Side-chain requirements for a nanobody against immunity protein 70

A tryptophan set in a loop is the most distinctive residue of the surface examined here, which also carries a helical tyrosine and glutamine and several acidic side chains. The target was immunity protein 70 of a polymorphic toxin system, and the binder was a nanobody. Every complex was modelled, and every binding outcome was predicted from those models rather than measured.

Target sequence: MAVGFKVKYYWYQVGHGDFLHSFFSTVSYHLEEHGWGSKYPHLLNELYQGKLETKNIEAALEELKDIKERLKEYSPSQVIWDIEDINKRPPWGDNISDEITDLSNYFVTSDGEDFINLLKNALEKGLKTKSEVLIDSI

Starting nanobody: QLQLVESGGGLVQAGGSMRLSCAASGSGPLPGMGWHRQAPGKQRELVAAIRFTKTTYDDSVKGRFTISRDNTKNTVYLQMNSLKVEDTAVYYCARFKFYSDDVDYWGQGTQVTVSS

Structure prediction before any mutation:
């Protein structure tokens, strides 16, 4: 199942749903001491539930900025593929580019784009167009 | 470990209404939930699904059944209106894996019996 972000009529392709889940699993496992959405509710409880309303996009951008900075402290081997089964490993294993140095640049979309930058661009598009950010599947 | 508990089933007359509830125990998002049903001697079949804000329905229940959820209670609902005898089945709550069609958690089921 392929997923992406939809903002008005713009589409931001992510890739497989398990990949998207791995990003949020990694964030919550390492950065959320008090459980899912306790520190980053706009991204984890709103966007990842399917919809981020326009009024919360600026807060979500601040969450994403903090996430990117904090993920720099984690090695690629610390990725959490599925927070509900932490022993699961990514299907590519340790076969990653030498340019990936930590979890802040680990997540690369199916189109070869940096995932965090793609999400940032989707959120900024939502602000510019005054439109909500949706997760949708094709 | 996630557990799904259905409630709200029972006996109802044809043309009547009933609301099923499925409470999820555990933390985390519930982006993909569904209701399946199994009549005696039949295969279990999908009735309704909700993923994020998108809903889908089996053709036999469109216009009569509505799936919804309350994320603050980790609960998913199936409102069943204009019930028919052929809606008689055990109804199961299910959670899909994130962004996959696979069901990774089933409820124990609740009986719905529609009498003529």
């Amino acid at each position: 199942m392929a997923v992406g972000f939809k903002v008005k009529y713009y589409w931001y392709q992510v890739g497989h749903g398990d990949f998207l889940h791995s990003f949020f699993s990694t964030v919550s496992y390492h950065l959320e001491e008090h459980g899912w959405g306790s520190k980053y509710p706009h991204l984890l409880n709103e966007l990842y539930q399917g919809k981020l309303e326009t009024k919360n996009i600026e807060a979500a951008l601040e969450e994403l900025k903090d996430i990117k900075e904090r993920l720099k402290e984690y090695s690629p081997s610390q990725v959490i593929w599925d927070i509900e089964d932490i022993n699961k490993r990514p299907p590519w294993g340790d076969n990653i580019s030498d340019e990936i140095t930590d979890l802040s640049n680990y997540f690369v979309t199916s189109d070869g784009e940096d995932f965090i930058n793609l999400l940032k661009n989707a959120l900024e598009k939502g602000l510019k167009t005054k439109s909500e950010v949706l997760i949708d599947s094709i | 470990q996630l557990q799904l508990v259905e409630s709200g089933g029972g006996l109802v007359q044809a043309g009547g209404s009933m609301r099923l509830s499925c409470a999820a125990s555990g933390s985390g998002p519930l982006p993909g939930m569904g209701w399946h049903r199994q009549a005696p001697g039949k295969q279990r079949e999908l009735v309704a699904a909700i993923r994020f804000t998108k809903t889908t329905y089996d053709d036999s229940v469109k216009g009569r059944f509505t799936i919804s959820r309350d994320n603050t209670k980790n609960t998913v609902y199936l409102q069943m209106n204009s019930l028919k005898v052929e809606d008689t089945a055990v109804y199961y709550c299910a959670r899909f894996k994130f962004y996959s069609d696979d069901v990774d958690y089933w409820g124990q089921g609740t009986q719905v019996t529609v009498s003529s």

Residues are numbered sequentially along each chain, not by an antibody scheme, and belong to the binder unless assigned to the target.

1. The first mutant combined L30W in CDR1 with R51L and F52L in CDR2. The starting design could not be placed reliably on the target, so the old contacts were unknown. The swaps were predicted to impair binding and were dropped. The mutant had no dependable placement either, leaving the loss unexplained.

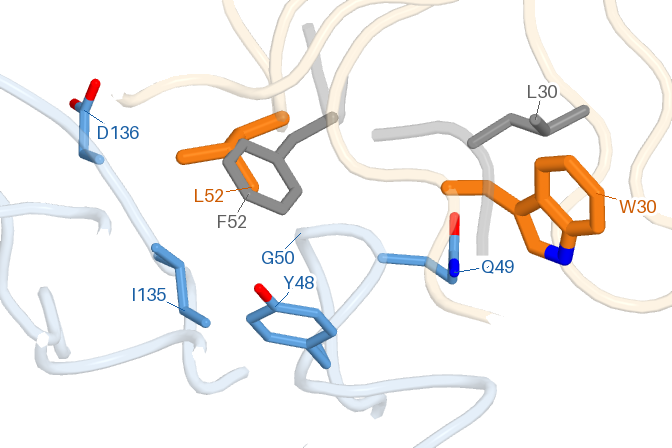
F52L and L30W near target Tyr48, Gln49 and Ile135, with old side chains gray, new ones orange and target residues blue. Each close-up shows one of several predicted models, with close polar atoms joined by dashes; a bond that most other predictions lack is treated as absent in the text.

2. R95L replaced a CDR3 arginine, whose partners were likewise unknown, with a nonpolar leucine. A predicted loss followed, and Arg95 stayed. Its charge may have mattered, although the model was too uncertain to show how.

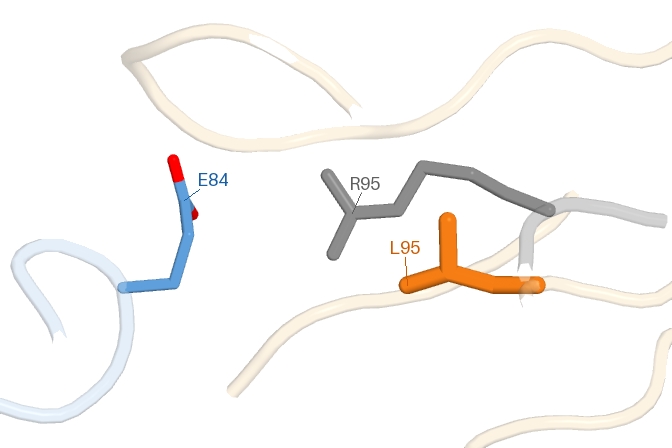
R95L beside target Glu84.

3. F98L and Y99F removed a ring and a hydroxyl from neighbouring CDR3 residues with no established contacts. Predicted binding was essentially unchanged. The complex remained ill-defined, and the starting design continued as the current lead.

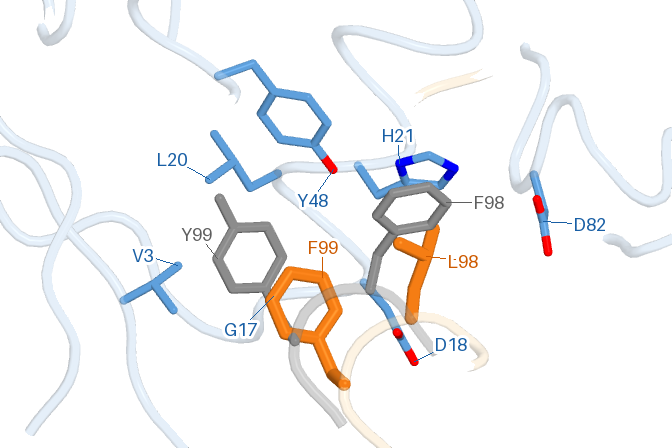
Y99F and F98L near target Gly17, Asp18, His21 and Asp82.

4. G28F put an aromatic ring on a CDR1 glycine with no known partner. This gave a predicted gain, and the mutant became the current lead. The nanobody now took a defined position, with Phe28 just grazing target Trp36, Gln49 and Glu84. Such light contact suggested that restricting a flexible loop may have contributed alongside packing.

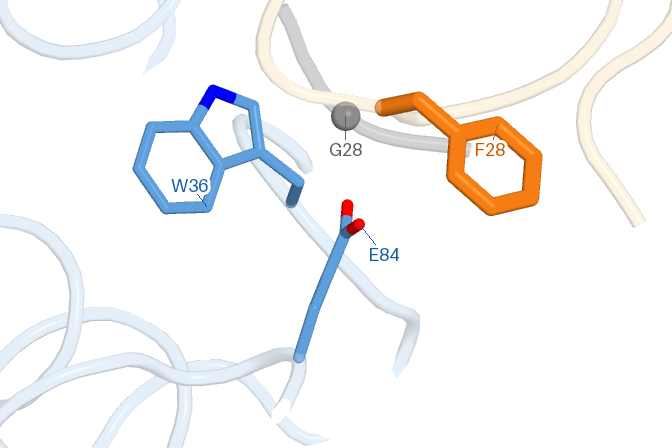
G28F beside target Trp36 and Glu84.

5. P29E changed the adjacent proline, which rested against target Trp36, to glutamate. The predicted loss was large, and Pro29 was retained. The mutant no longer docked convincingly, perhaps because a flexible, charged chain was a poor substitute for a rigid ring against tryptophan.

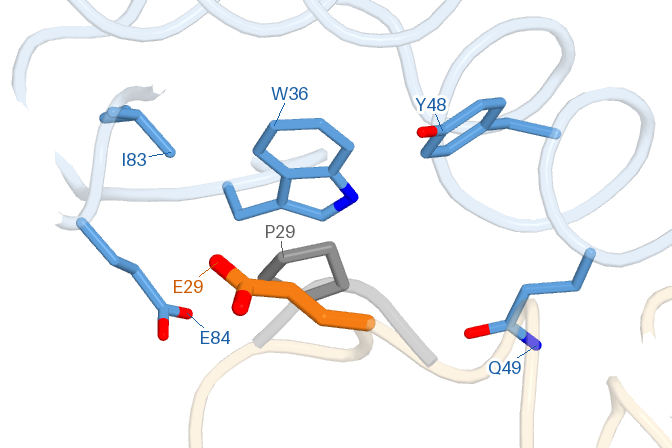
P29E, laid onto the earlier design's pose, near target Trp36, Gln49 and Glu84.

6. P31N altered a CDR1 proline lying against target Tyr48, while D104R reversed a CDR3 negative charge close to target Glu84. The pair was predicted to improve binding and was carried forward. Asn31 hydrogen-bonded to the backbone of target Tyr48 and touched target Gln49. Arg104 lay against target Glu84 and bonded to its backbone, and Phe28 settled onto target Trp36 and Glu84. Relief of charge repulsion and better hydrogen bonding were both plausible causes, but neither swap was tested alone.

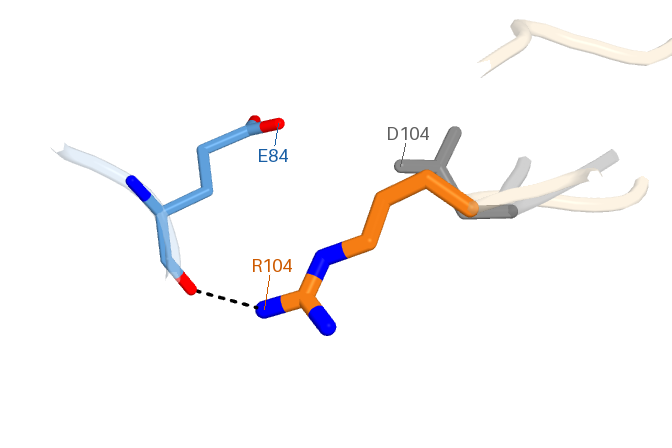
D104R beside target Glu84.

7. F28K replaced the ring contacting target Trp36, Ile83 and Glu84, and N31V removed the amide bonded to target Tyr48. The prediction scarcely moved, so the current lead stood. Lys28 only brushed the target, while Val31 leaned on target Tyr48. A new hydrogen bond from framework Asn71 to target Gln49 may have helped offset the lost contacts.

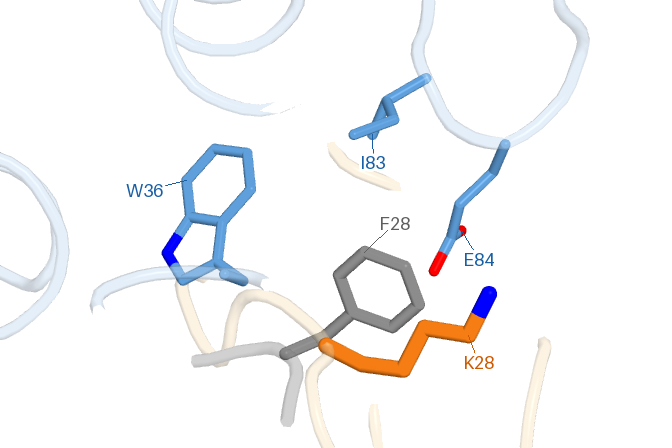
F28K near target Trp36, Ile83 and Glu84.

8. Y99F alone removed the hydroxyl from a tyrosine that touched target Gly17, Asp18 and Asp82 and hydrogen-bonded to target Asp82 and Lys88. Binding was predicted to stay about level, and the swap was not kept. Phe99 found no stable partner, but Arg104 formed a salt bridge with target Asp82 and Asn71 bonded to target Gln49, possibly in compensation.

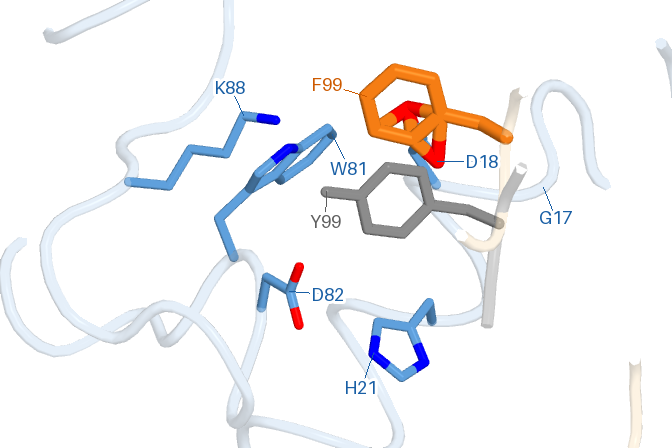
Y99F near target Gly17, Asp18, Asp82 and Lys88.

9. S27M, K54H and R104H spanned all three CDRs. Ser27 had skimmed target Trp36, Lys54 had formed a salt bridge with target Asp136 and bonded to the backbone of target Ser137, and Arg104 had engaged target Glu84. The combination was predicted to impair binding severely and was discarded. No reliable arrangement remained. Losing two positive charges beside acidic residues was a likely factor, since histidine is mostly neutral.

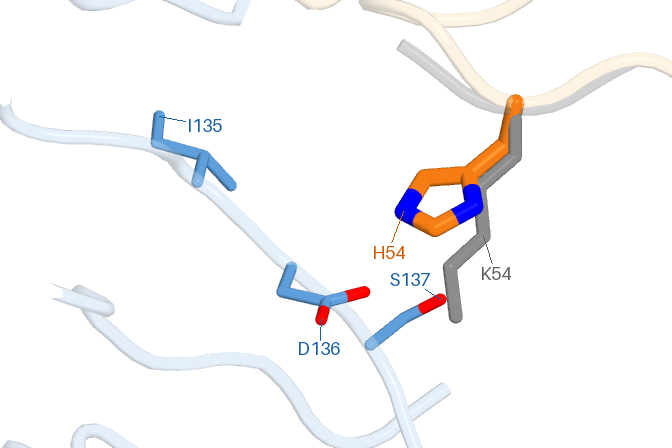
K54H, laid onto the earlier design's pose, beside target Ile135, Asp136 and Ser137.

10. G32N, F98I and Y99F were made together. Gly32 in CDR1 had no lasting contact, Phe98 lay on target His21, and Tyr99 still bonded to target Asp82 and Lys88. A large predicted gain made this mutant the current lead. Ile98 met target Gly17 and His21, while Phe99 occupied a different patch, formed by target strand residues Val3, Ile135, Asp136 and Ser137. Framework Arg69 and Asn71 gained contacts with target Gln49, though Asn32 had no steady partner. Because Y99F alone had been neutral, the accompanying swaps may have reshaped the loops so that the ring could reach this partly nonpolar surface.

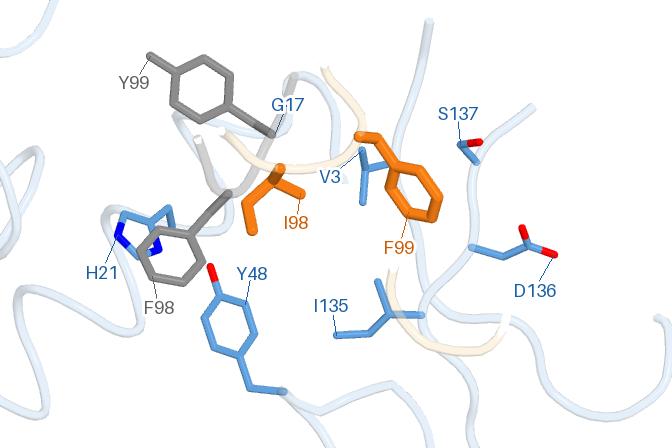
Y99F and F98I, with the old binder laid onto the new pose, near target Val3, Gly17, His21 and Ile135.

11. N31I removed the amide engaging target Tyr48 and Gln49, and I98L shifted the branch point of the side chain on target Gly17 and His21. The result was a large predicted loss, and neither swap was kept. Ile31 touched target Tyr48 without the hydrogen bond, Leu98 retained only target His21, and Phe99 lost target Ile135. As Val31 had been tolerated in mutant 7, disturbed CDR3 packing was a plausible, though unisolated, cause.

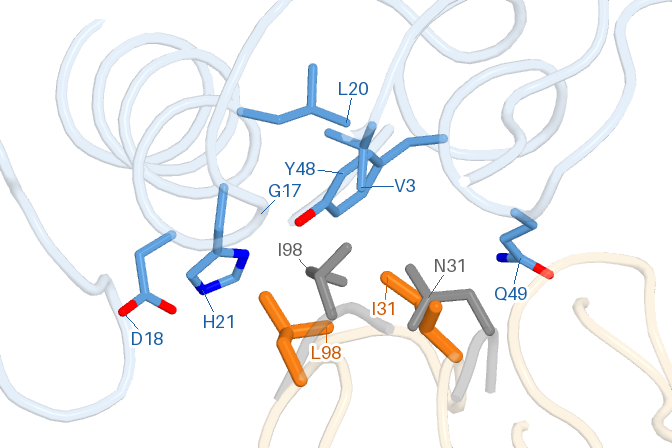
I98L and N31I near target Gly17, His21, Tyr48 and Gln49.

12. F52N replaced a CDR2 ring covering target Tyr48, Gly50 and Ile135, while F99Y restored the hydroxyl to the ring on the strand patch. Predicted binding fell sharply, leaving the current lead in place. Asn52 touched target Gln49 and Gly50, and the framework lost contacts with target Gln49. Tyr99 stayed on the patch and bonded to the backbone of target Ile135, so the missing aromatic surface at position 52 seemed the likelier explanation.

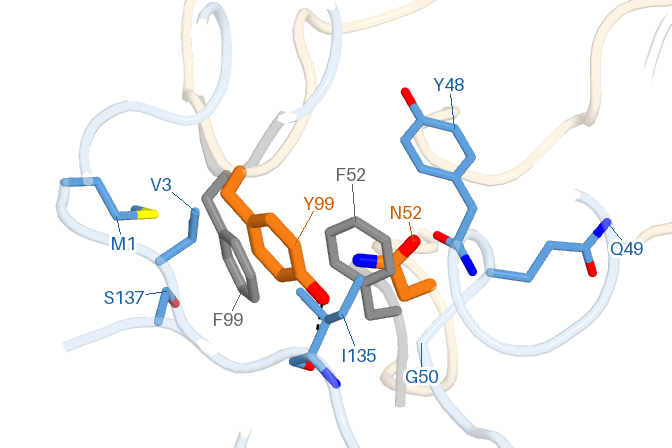
F99Y and F52N near target Val3, Tyr48, Gly50 and Ile135.

13. F28G and T53G stripped away the side chains of Phe28, which contacted target Trp36, Ile83 and Glu84, and of CDR2 Thr53, which met target Gly50. The mutant was set aside after a large predicted loss. Both glycines made only glancing contact, and Arg104 lost its packing on target Glu84. Reduced contact area and looser loops could each have contributed.

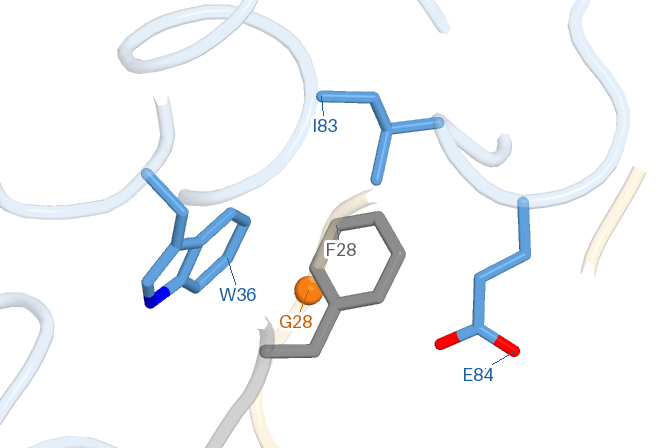
F28G near target Trp36, Ile83 and Glu84.

14. L30T changed a CDR1 residue whose backbone bonded to target Gln49, and R104H changed the arginine by now salt-bridged to target Asp82 and Glu84. These swaps were predicted to impair binding and were not adopted. Thr30 still bonded to target Gln49, whereas His104 offered only a hydrogen bond to target Asp82 and packing on target Glu84. The missing salt bridges probably mattered, as may the departure of Phe28 from target Trp36.

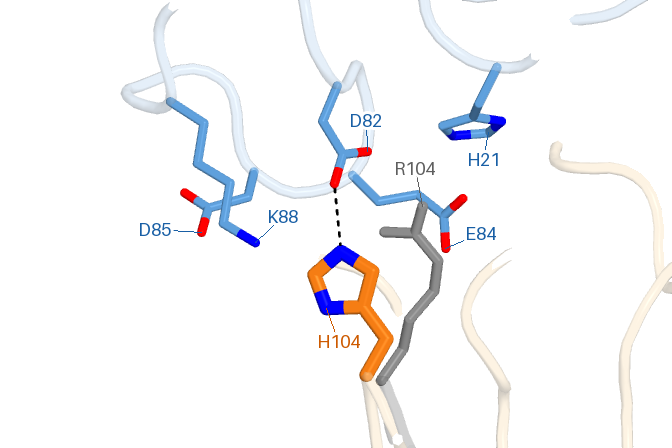
R104H near target Asp82, Glu84 and Lys88.

15. F28R, N31H and I98T altered residues whose partners included target Trp36, Tyr48 and His21, respectively. A large loss was predicted, and the current lead was retained. The mutant could not be positioned with confidence, so its contacts gave no indication of which swap was responsible.

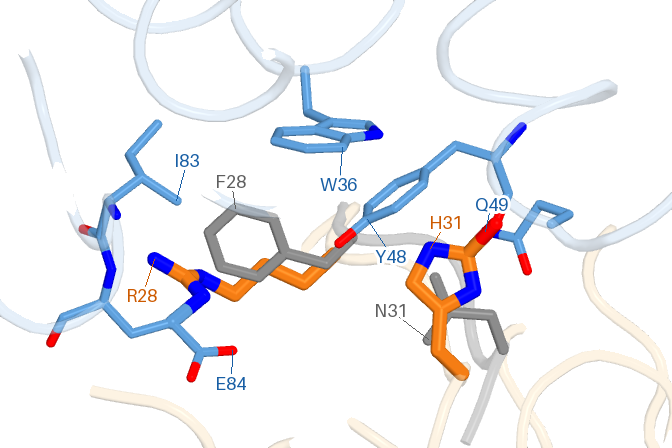
F28R and N31H near target Trp36, Tyr48, Gln49 and Glu84.

16. T53V, I98L and R104D changed the threonine on target Gly50, the isoleucine on target Gly17 and His21, and the arginine paired with target Asp82 and Glu84. Together they were predicted to impair binding greatly and were rejected. Val53 kept its contact, Leu98 held only target Gly17, and Asp104 had no consistent partner. Repulsion from the acidic loop was a reasonable inference, although Leu98 had also featured in the loss of mutant 11.

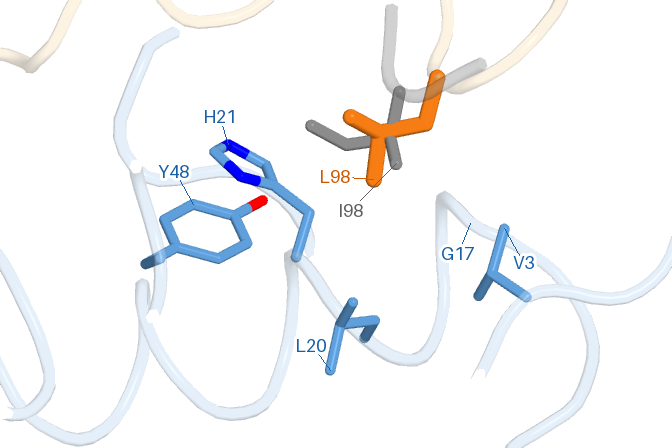
I98L near target Gly17, Leu20 and His21.

The best design overall was mutant 10, which carried G28F, P31N, G32N, F98I, Y99F and D104R. It showed a large predicted gain over the start and a confidently modelled interface.

Final sequence: QLQLVESGGGLVQAGGSMRLSCAASGSFPLNNMGWHRQAPGKQRELVAAIRFTKTTYDDSVKGRFTISRDNTKNTVYLQMNSLKVEDTAVYYCARFKIFSDDVRYWGQGTQVTVSS

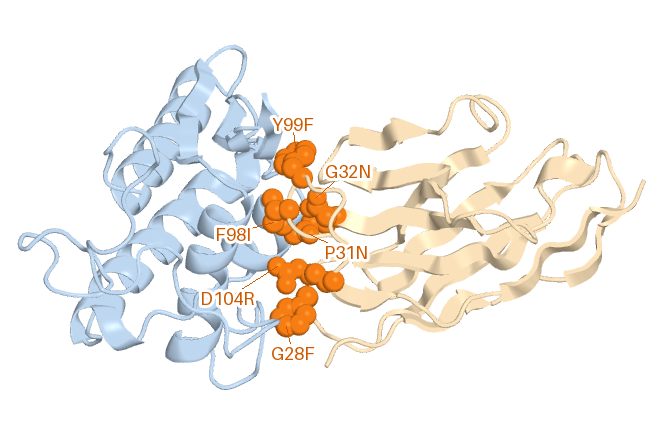
The whole final complex, with the target pale blue, the binder pale orange and side chains that differ from the start as orange spheres.

The predictions favored positive charge facing target Asp82 and Glu84, supplied by Arg95 and Arg104 and supported by Tyr105. At target Trp36 they favored the rings of Phe28 and Pro29, each backed by a single swap, although Lys28 was tolerated in one pairing. Target Tyr48, Gln49 and Gly50 suited a mixture of packing from Phe52 and Thr53 and hydrogen bonds from Asn31, Arg69, Asn71 and the Leu30 backbone. In CDR3, the preferred combination placed β-branched Ile98 against target Gly17 and His21 and aromatic Phe99 on the strand patch, where CDR2 Lys54 paired with target Asp136.

The changes to avoid, judged mostly from combined swaps, were aspartate or histidine at 104, loss of positive charge at 54 or 95, glycine at 28, glutamate at 29, a small polar residue at 52, and leucine or threonine in place of Ile98. Overall, the models favored close nonpolar packing, polar partners for the target's glutamine, and basic side chains opposite its acids.